The binder, a nanobody, covered a patch of strands and loops on a DUF7848 domain-containing protein from Streptomyces, where nonpolar side chains lay among acidic ones. Every structure and effect reported here came from computational prediction, with nothing measured. Residues were numbered sequentially along each chain, without an antibody numbering scheme.

Target sequence: MMAITKIWRFADWVLKLETSNSRPMYEMECVSCDATSGVAEEPTGPQDWALKHAGRTQHTLFRALHTCFFHAVPKTVRE

Starting nanobody sequence: DVQLQASGGGSVQAGGSLRLSCVASQNISEFLLLGWYRQVPGSQRERVALILNEFIEYAGSVEGRFTISRDNAKNSIYLQMNNLKPEDSAVYYCRASDEVNYWGQGTQVTVSS

A model of the two together, with the target as the first chain:
């Protein structure tokens, strides 16, 4: 029986967003210190935190972390 | 507010194992992120192992050696650390987050060669 270690060479692949076990997550990190906004399912909370942090500390540069997951799956061809 | 109590640190020789525990004062099933971080004096805290919803991620330097887990019934997060190396020496902090950050007080891990 042939090994399927090279199947990717003969098939197209698509990325499908994982939605069953995870939702997109958002966080803001200050690059000047180790403060973070906390993790949210929407970007607005982390963004509001970053603006308040800038007002309190005058730290103005932030790393935005957006986390989601994908599965790479072979394309399904109908007929 | 949520209180996190970290424990299980100590001194071991290289190649040894430790198991860190972090007990939360309330239900951990609702947090988006549970994790362990570590910090060496003079450096920023670095990620070690995270549970992001139902997915687990490890820093490359610990993958295959460390295992993060959770027990919702005990409101606890664990880090099993195997094959410890001197460069794993640090204060380890647990984290739980859902729009607010909660951090444990830290537990010292010291690995001698």
């Amino acid at each position: 029986m042939m090994a399927i270690t090279k199947i990717w060479r003969f098939a197209d692949w698509v990325l499908k967003l994982e939605t069953s076990n995870s939702r997109p997550m958002y966080e803001m990190e200050c690059v000047s210190c180790d403060a973070t906004s906390g993790v949210a399912e929407e970007p607005t909370g982390p963004q509001d935190w970053a603006l308040k942090h800038a007002g309190r500390t005058q730290h103005t540069l932030f790393r935005a972390l957006h986390t989601c997951f994908f599965h790479a799956v072979p394309k399904t061809v109908r007929e | 507010d949520v209180q996190l109590q970290a424990s299980g640190g100590g001194s071991v020789q290289a190649g040894g194992s430790l198991r860190l525990s972090c007990v939360a004062s309330q239900n951990i099933s609702e947090f988006l992120l549970l994790g362990w971080y570590r910090q060496v004096p003079g450096s920023q805290r670095e990620r070690v192992a995270l549970i992001l919803n139902e997915f687990i991620e490890y820093a490359g330097s610990v993958e295959g050696r460390f295992t993060i887990s959770r027990d919702n019934a005990k409101n606890s997060i664990y880090l099993q650390m195997n094959n410890l190396k001197p460069e794993d020496s640090a204060v380890y902090y647990c984290r739980a987050s859902d729009e607010v950050n909660y951090w444990g007080q830290g537990t010292q891990v010291t690995v001698s060669s």

At the start, the binder's CDR1 rested on target residues Val39 to Glu41. CDR2 covered the target's Glu18, Asn21, Ser22, Met25 and Phe69, while CDR3 ran along its loop from Thr36 to Ala40 and reached its Glu27. Each mutant was made from, and compared with, the best design so far, called the working design.

## Mutant 1: Leu32 and Leu33

My read on valine in place of both Leu32 and Leu33 was a probable loss in affinity. Both CDR1 leucines had rested against target Val39, and Leu32 also met target Ala40 and Glu41. The mutant had no reliable pose. Shorter, β-branched valines may have fallen short of this surface, though neither replacement could be blamed alone.

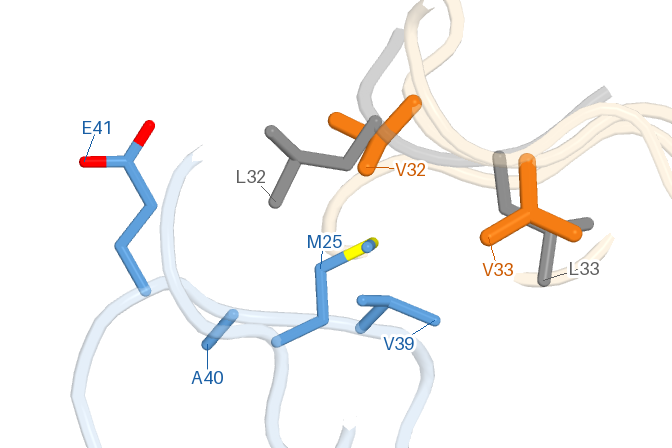
Valines in place of Leu32 and Leu33 near target Met25, Val39, Ala40 and Glu41, with old side chains gray, new ones orange and target residues blue. Dashes in these pictures mark polar contacts in a single prediction; some don't hold up in repeat predictions, and the text doesn't count them.

## Mutant 2: Asp98

The model estimated that proline in place of Asp98 diminished binding. This CDR3 aspartate had only grazed target Val39, yet with proline no placement was convincing. Proline restricts the backbone and lacks an amide hydrogen, so it may have disturbed the loop's shape.

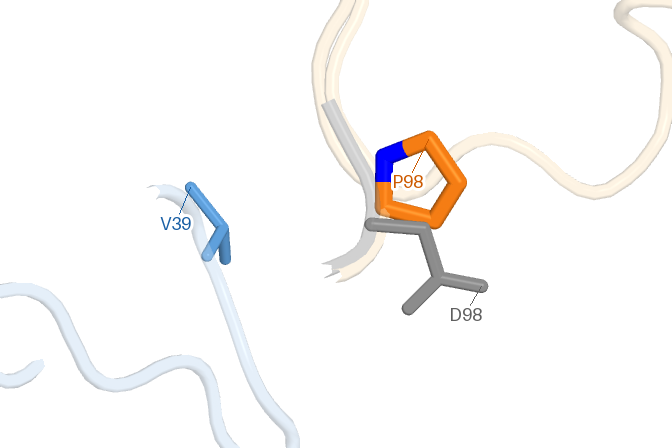
Proline in place of Asp98, with target Val39.

## Mutant 3: Ser97

Alanine in place of Ser97 seemed to leave predicted affinity intact. In CDR3, serine had lain against target Val39 and hydrogen-bonded to its backbone; alanine kept only the packing. New hydrogen bonds may have compensated, joining the backbones of binder Asp98 and target Val39, and linking binder Arg95 and Asn101 to the backbone of target Ser37. Serine stayed.

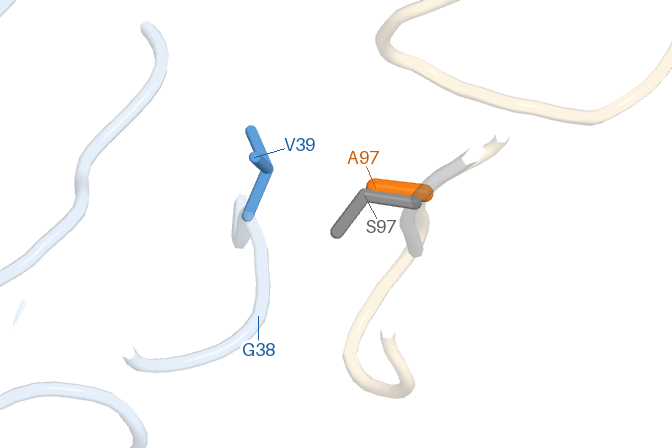
Alanine in place of Ser97, with target Gly38 and Val39.

## Mutant 4: Asn53

With tyrosine in place of Asn53, the mutant was predicted to bind more avidly than the working design. The CDR2 asparagine had touched target Ser22 and Met25, hydrogen-bonding to the former. Tyrosine gave up that bond but kept both contacts, added target Arg23 and hydrogen-bonded to target Glu41. A broad ring with a distant hydroxyl apparently suited this span. The backbone of binder Arg45 also gained a hydrogen bond to target Asp34. Tyr53 was carried forward.

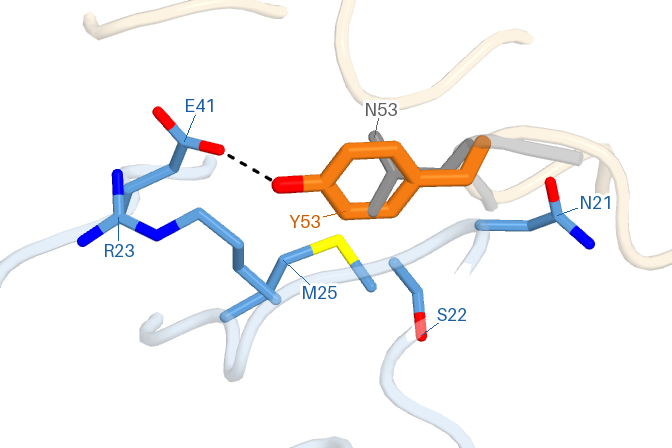
Tyrosine in place of Asn53, with target Asn21, Ser22, Arg23, Met25 and Glu41.

## Mutant 5: Val100

Put simply, proline in place of Val100 made the modelled binder stick much less tightly. Valine had scarcely met target Gly38, so its side-chain contact did not explain why the pose became uncertain. Proline perhaps distorted CDR3 between Glu99 and Asn101, which both hydrogen-bonded to the target's backbone.

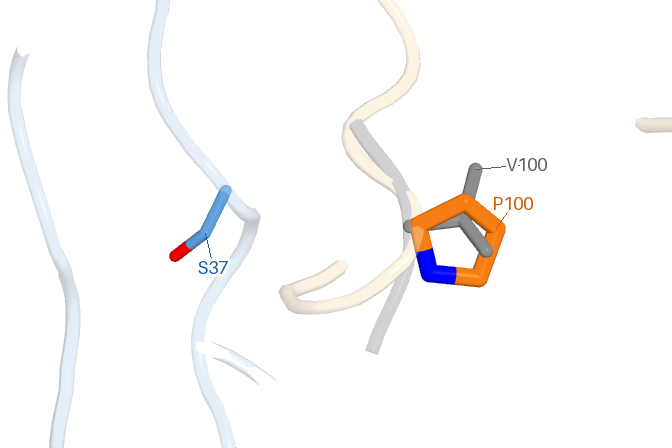
Proline in place of Val100, laid onto the earlier pose, with target Ser37.

## Mutant 6: Arg95

Against the target, the mutant with tyrosine in place of Arg95 performed far worse in prediction than the working design. The CDR3 arginine had formed a salt bridge with target Glu27 and a hydrogen bond to target Thr36. No dependable pose remained with tyrosine, which lacks the charge to pair with glutamate and may also have fitted poorly.

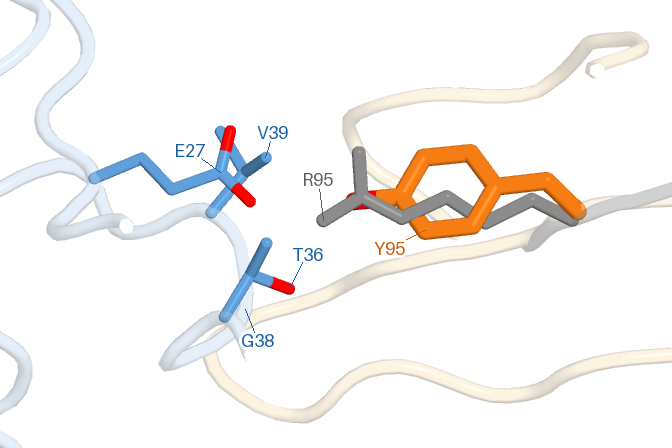
Tyrosine in place of Arg95, laid onto the earlier pose, with target Glu27, Thr36, Gly38 and Val39.

## Mutant 7: Ser97

For glycine in place of Ser97, my read was a probable large loss in affinity. The model could not place this mutant with confidence. Alanine had done without serine's hydrogen bond, so the likelier causes were the missing β-carbon against target Val39 and glycine's greater backbone freedom.

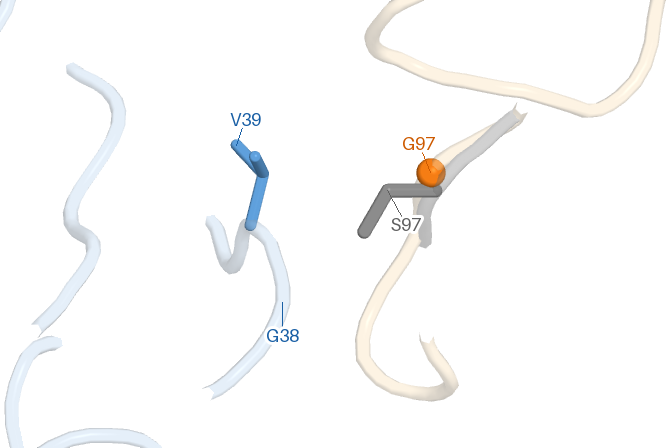
Glycine in place of Ser97, with target Gly38 and Val39.

## Mutant 8: Asp98

The model estimated that arginine in place of Asp98 boosted binding. Where aspartate had merely brushed target Val39, arginine formed a salt bridge with target Glu41. The long, positive side chain probably turned an underused position into a partner for that acid. Arg98 joined the working design.

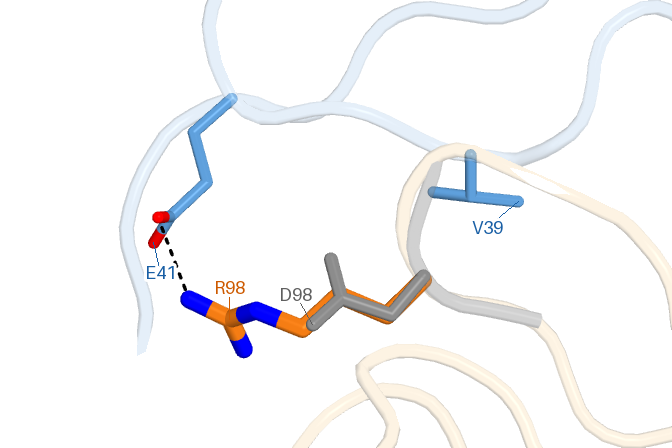
Arginine in place of Asp98, with target Val39 and Glu41.

## Mutant 9: Ser97

Arginine in place of Ser97 seemed to diminish predicted affinity sharply. Serine had fitted closely against target Val39 and its backbone, and arginine left no trustworthy pose. The side chain that had helped one position along probably had no room here.

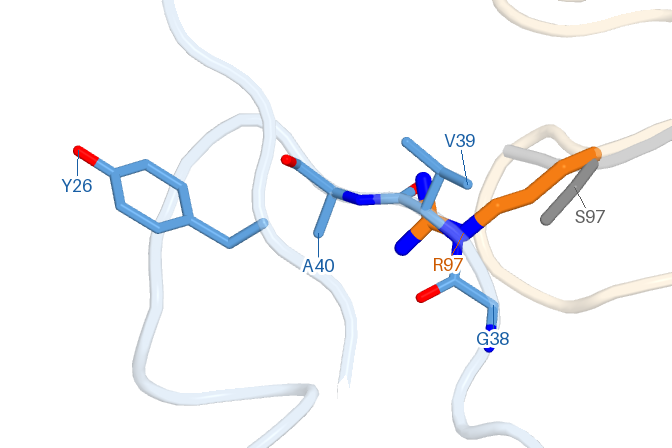
Arginine in place of Ser97, laid onto the earlier pose, with target Tyr26, Gly38, Val39 and Ala40.

## Mutant 10: Leu32

With alanine in place of Leu32, the mutant was expected to bind less avidly than the working design. Leucine had covered target Val39, Ala40 and Glu41, whereas alanine only skimmed target Met25 and Val39. A methyl group presumably left the space underfilled. Binder Glu54 also lost a hydrogen bond to target Asn21.

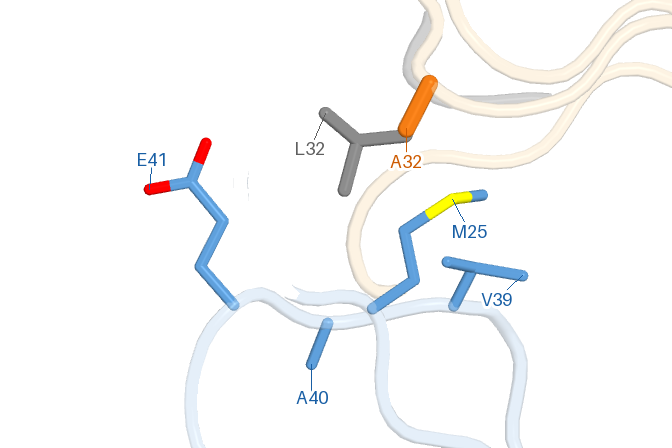
Alanine in place of Leu32, with target Met25, Val39, Ala40 and Glu41.

## Mutant 11: Phe55

In plain terms, aspartate in place of Phe55 made the binder's predicted hold much weaker. The CDR2 ring had lain across target Glu18, Asn21, Ser22 and Phe69; aspartate kept only Phe69, and binder Glu54 again lost its hydrogen bond to target Asn21. Removing the ring and putting negative charge near target Glu18 may both have contributed.

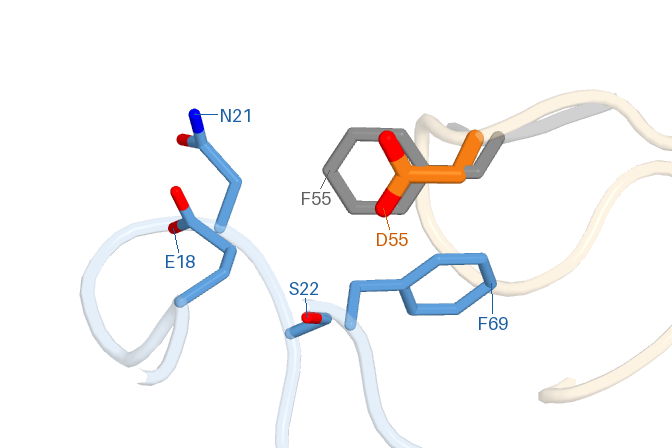
Aspartate in place of Phe55, with target Glu18, Asn21, Ser22 and Phe69.

## Mutant 12: Phe55 and Glu57

The mutant with histidine in place of Phe55 and isoleucine in place of Glu57 outperformed the working design in predicted binding. Histidine let go of target Asn21 and Ser22, but stayed against target Glu18 and Phe69 and added a hydrogen bond to Glu18. Isoleucine, further along CDR2, settled against target Phe69, where glutamate had made no lasting contact. Binder Arg95 and Asn101 also gained hydrogen bonds to the backbone of target Ser37. A polar ring beside an acid and a hydrocarbon beside an aromatic both made chemical sense, but their contributions could not be separated. Both replacements were kept.

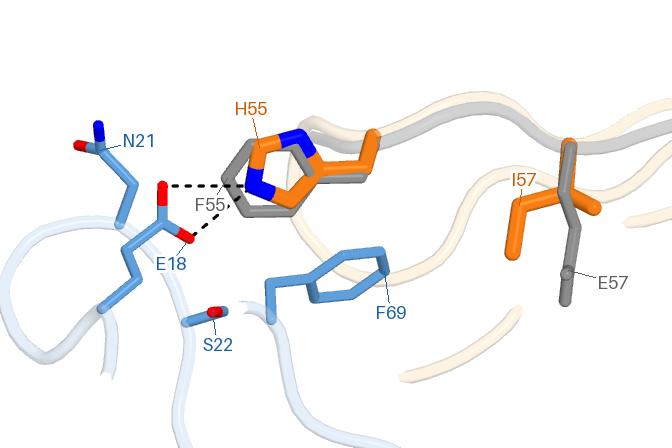
Histidine in place of Phe55 and isoleucine in place of Glu57, with target Glu18, Asn21, Ser22 and Phe69.

## Mutant 13: Ser97

My read on lysine in place of Ser97 was a probable steep drop in affinity. As with arginine, no credible pose replaced serine's fit against target Val39. Taken with alanine and glycine, this suggested that the position needed a side chain, but a small one.

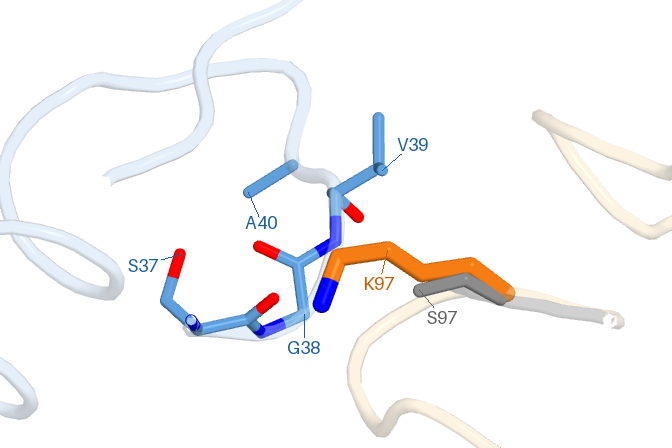
Lysine in place of Ser97, laid onto the earlier pose, with target Ser37, Gly38, Val39 and Ala40.

## Mutant 14: Leu32

The model estimated that histidine in place of Leu32 greatly diminished binding. In the working design, leucine touched target Met25, Val39, Ala40 and Glu41. Histidine retained only Val39 and Glu41, and the salt bridge from binder Arg98 to target Glu41 disappeared. A flat, polar ring seemed a poor match for this largely nonpolar spot.

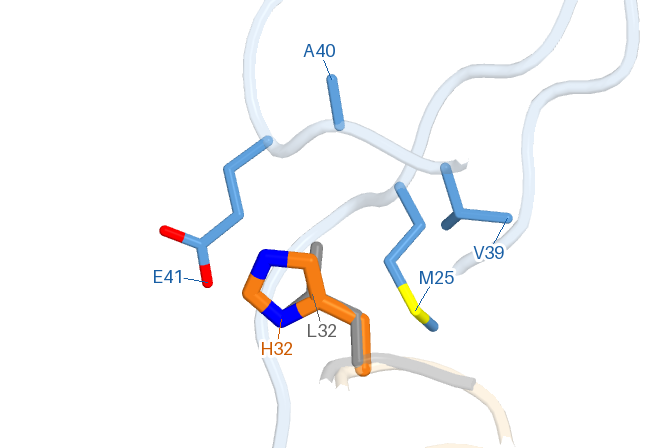
Histidine in place of Leu32, with target Met25, Val39, Ala40 and Glu41.

## Mutant 15: Arg98

Alanine in place of Arg98 appeared to lower the computed affinity. The salt bridge to target Glu41 gave way to a faint touch on target Val39, and the backbone of binder Arg45 lost its hydrogen bond to target Asp34. This suggested that arginine's benefit went beyond simply removing aspartate's negative charge.

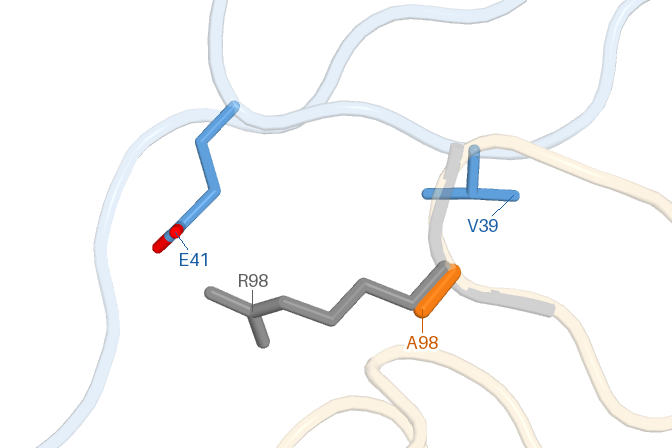
Alanine in place of Arg98, with target Val39 and Glu41.

## Mutant 16: Ile57 and Glu99

With lysine in place of Ile57 and valine in place of Glu99, the mutant was predicted to bind far less avidly than the working design. Lysine lost isoleucine's contact with target Phe69, and binder His55 stopped packing against target Glu18. In CDR3, valine preserved the backbone hydrogen bond with target Val39 but not glutamate's contact with target Ala40. A new salt bridge between binder Arg47 and target Glu29 apparently could not offset the lost packing. Either replacement, or both, could have been responsible.

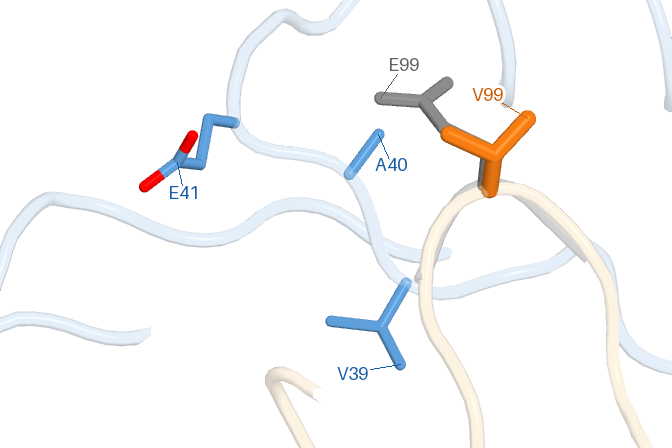
Valine in place of Glu99, with target Val39, Ala40 and Glu41.

## Mutant 17: Ile57

Put simply, leucine in place of Ile57 left the modelled binder sticking about as tightly as before. Leucine met target Phe69 more lightly than isoleucine had, so close packing there seemed dispensable, at least between these similar hydrophobic side chains. The working design retained isoleucine.

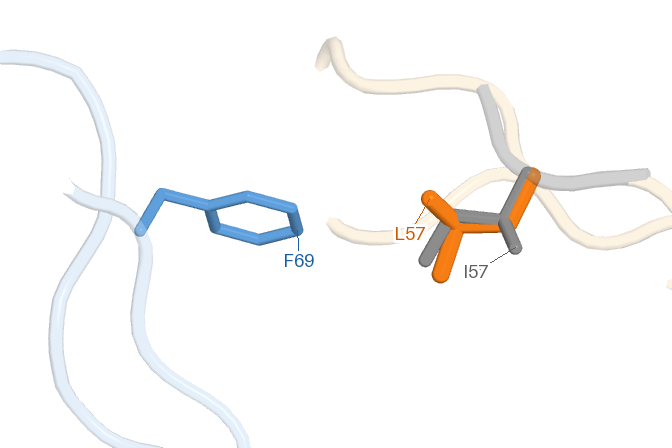
Leucine in place of Ile57, with target Phe69.

## Mutant 18: Leu32

With phenylalanine in place of Leu32, predicted binding fell far below that of the working design. Leucine had nestled among target Met25, Val39, Ala40 and Glu41, while this mutant could not be placed reliably. Hydrophobicity alone seemed insufficient: alanine was probably too small, and both rings too bulky or wrongly shaped.

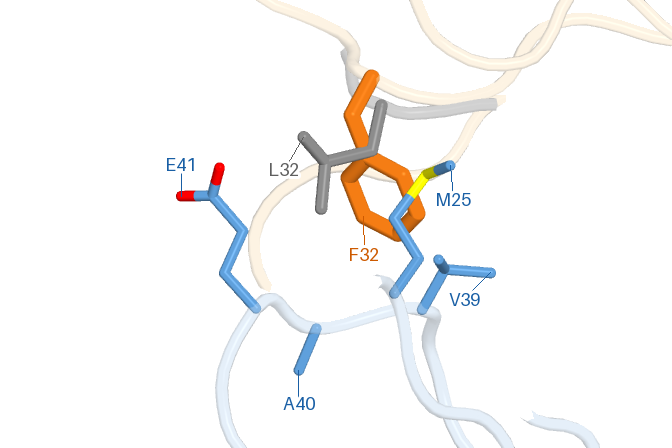
Phenylalanine in place of Leu32, laid onto the earlier pose, with target Met25, Val39, Ala40 and Glu41.

## Mutant 19: Leu33

I read tryptophan in place of Leu33 as a probable loss in affinity. Tryptophan still lay against target Val39, but framework hydrogen bonds vanished, from binder Gln44 to the backbone of target Cys33 and from the backbone of binder Arg45 to target Asp34. The larger ring may have shifted the binder's seating. Leucine stayed.

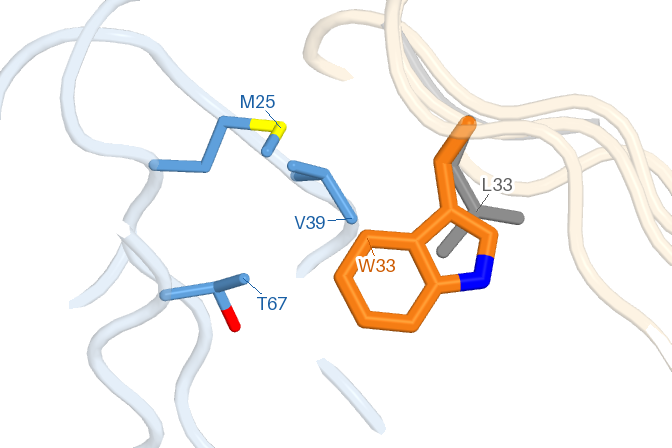
Tryptophan in place of Leu33, with target Met25, Val39 and Thr67.

## The resulting design

The best design overall was mutant 12, carrying Tyr53, His55, Ile57 and Arg98. It had a confidently modelled interface and was predicted to bind far better than the starting nanobody.

Final sequence: DVQLQASGGGSVQAGGSLRLSCVASQNISEFLLLGWYRQVPGSQRERVALILYEHIIYAGSVEGRFTISRDNAKNSIYLQMNNLKPEDSAVYYCRASREVNYWGQGTQVTVSS

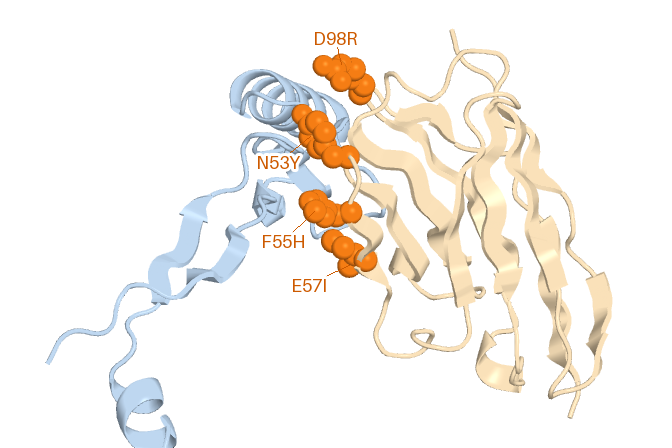
The final complex, with the target pale blue, the binder pale orange and the side chains that differ from the start as orange spheres.

## What the target asked of a binder

The predictions favored a close fit around target Val39. That meant leucine at binder positions 32 and 33, and a small side chain, serine or alanine, at 97. Beside them, binder Glu99 and Asn101 held the target's backbone through hydrogen bonds.

They also favored partners for the target's acids: arginine at binder position 95 for Glu27, and arginine at 98 and tyrosine at 53 for Glu41. In CDR2, the preferred combination was histidine at 55 beside target Glu18 with isoleucine or leucine at 57 near target Phe69, while binder Leu52, never varied, covered target Met25, Thr67 and Phe69.

The replacements to avoid, by these predictions, were alanine or rings at binder position 32, tryptophan at 33, aspartate at 55, tyrosine at 95, glycine or long basic side chains at 97, alanine at 98, and proline at 98 or 100. Valines at 32 and 33, and lysine at 57 with valine at 99, were disfavored as pairs. Positive charge appeared to help where it could reach a target acid without crowding the fit.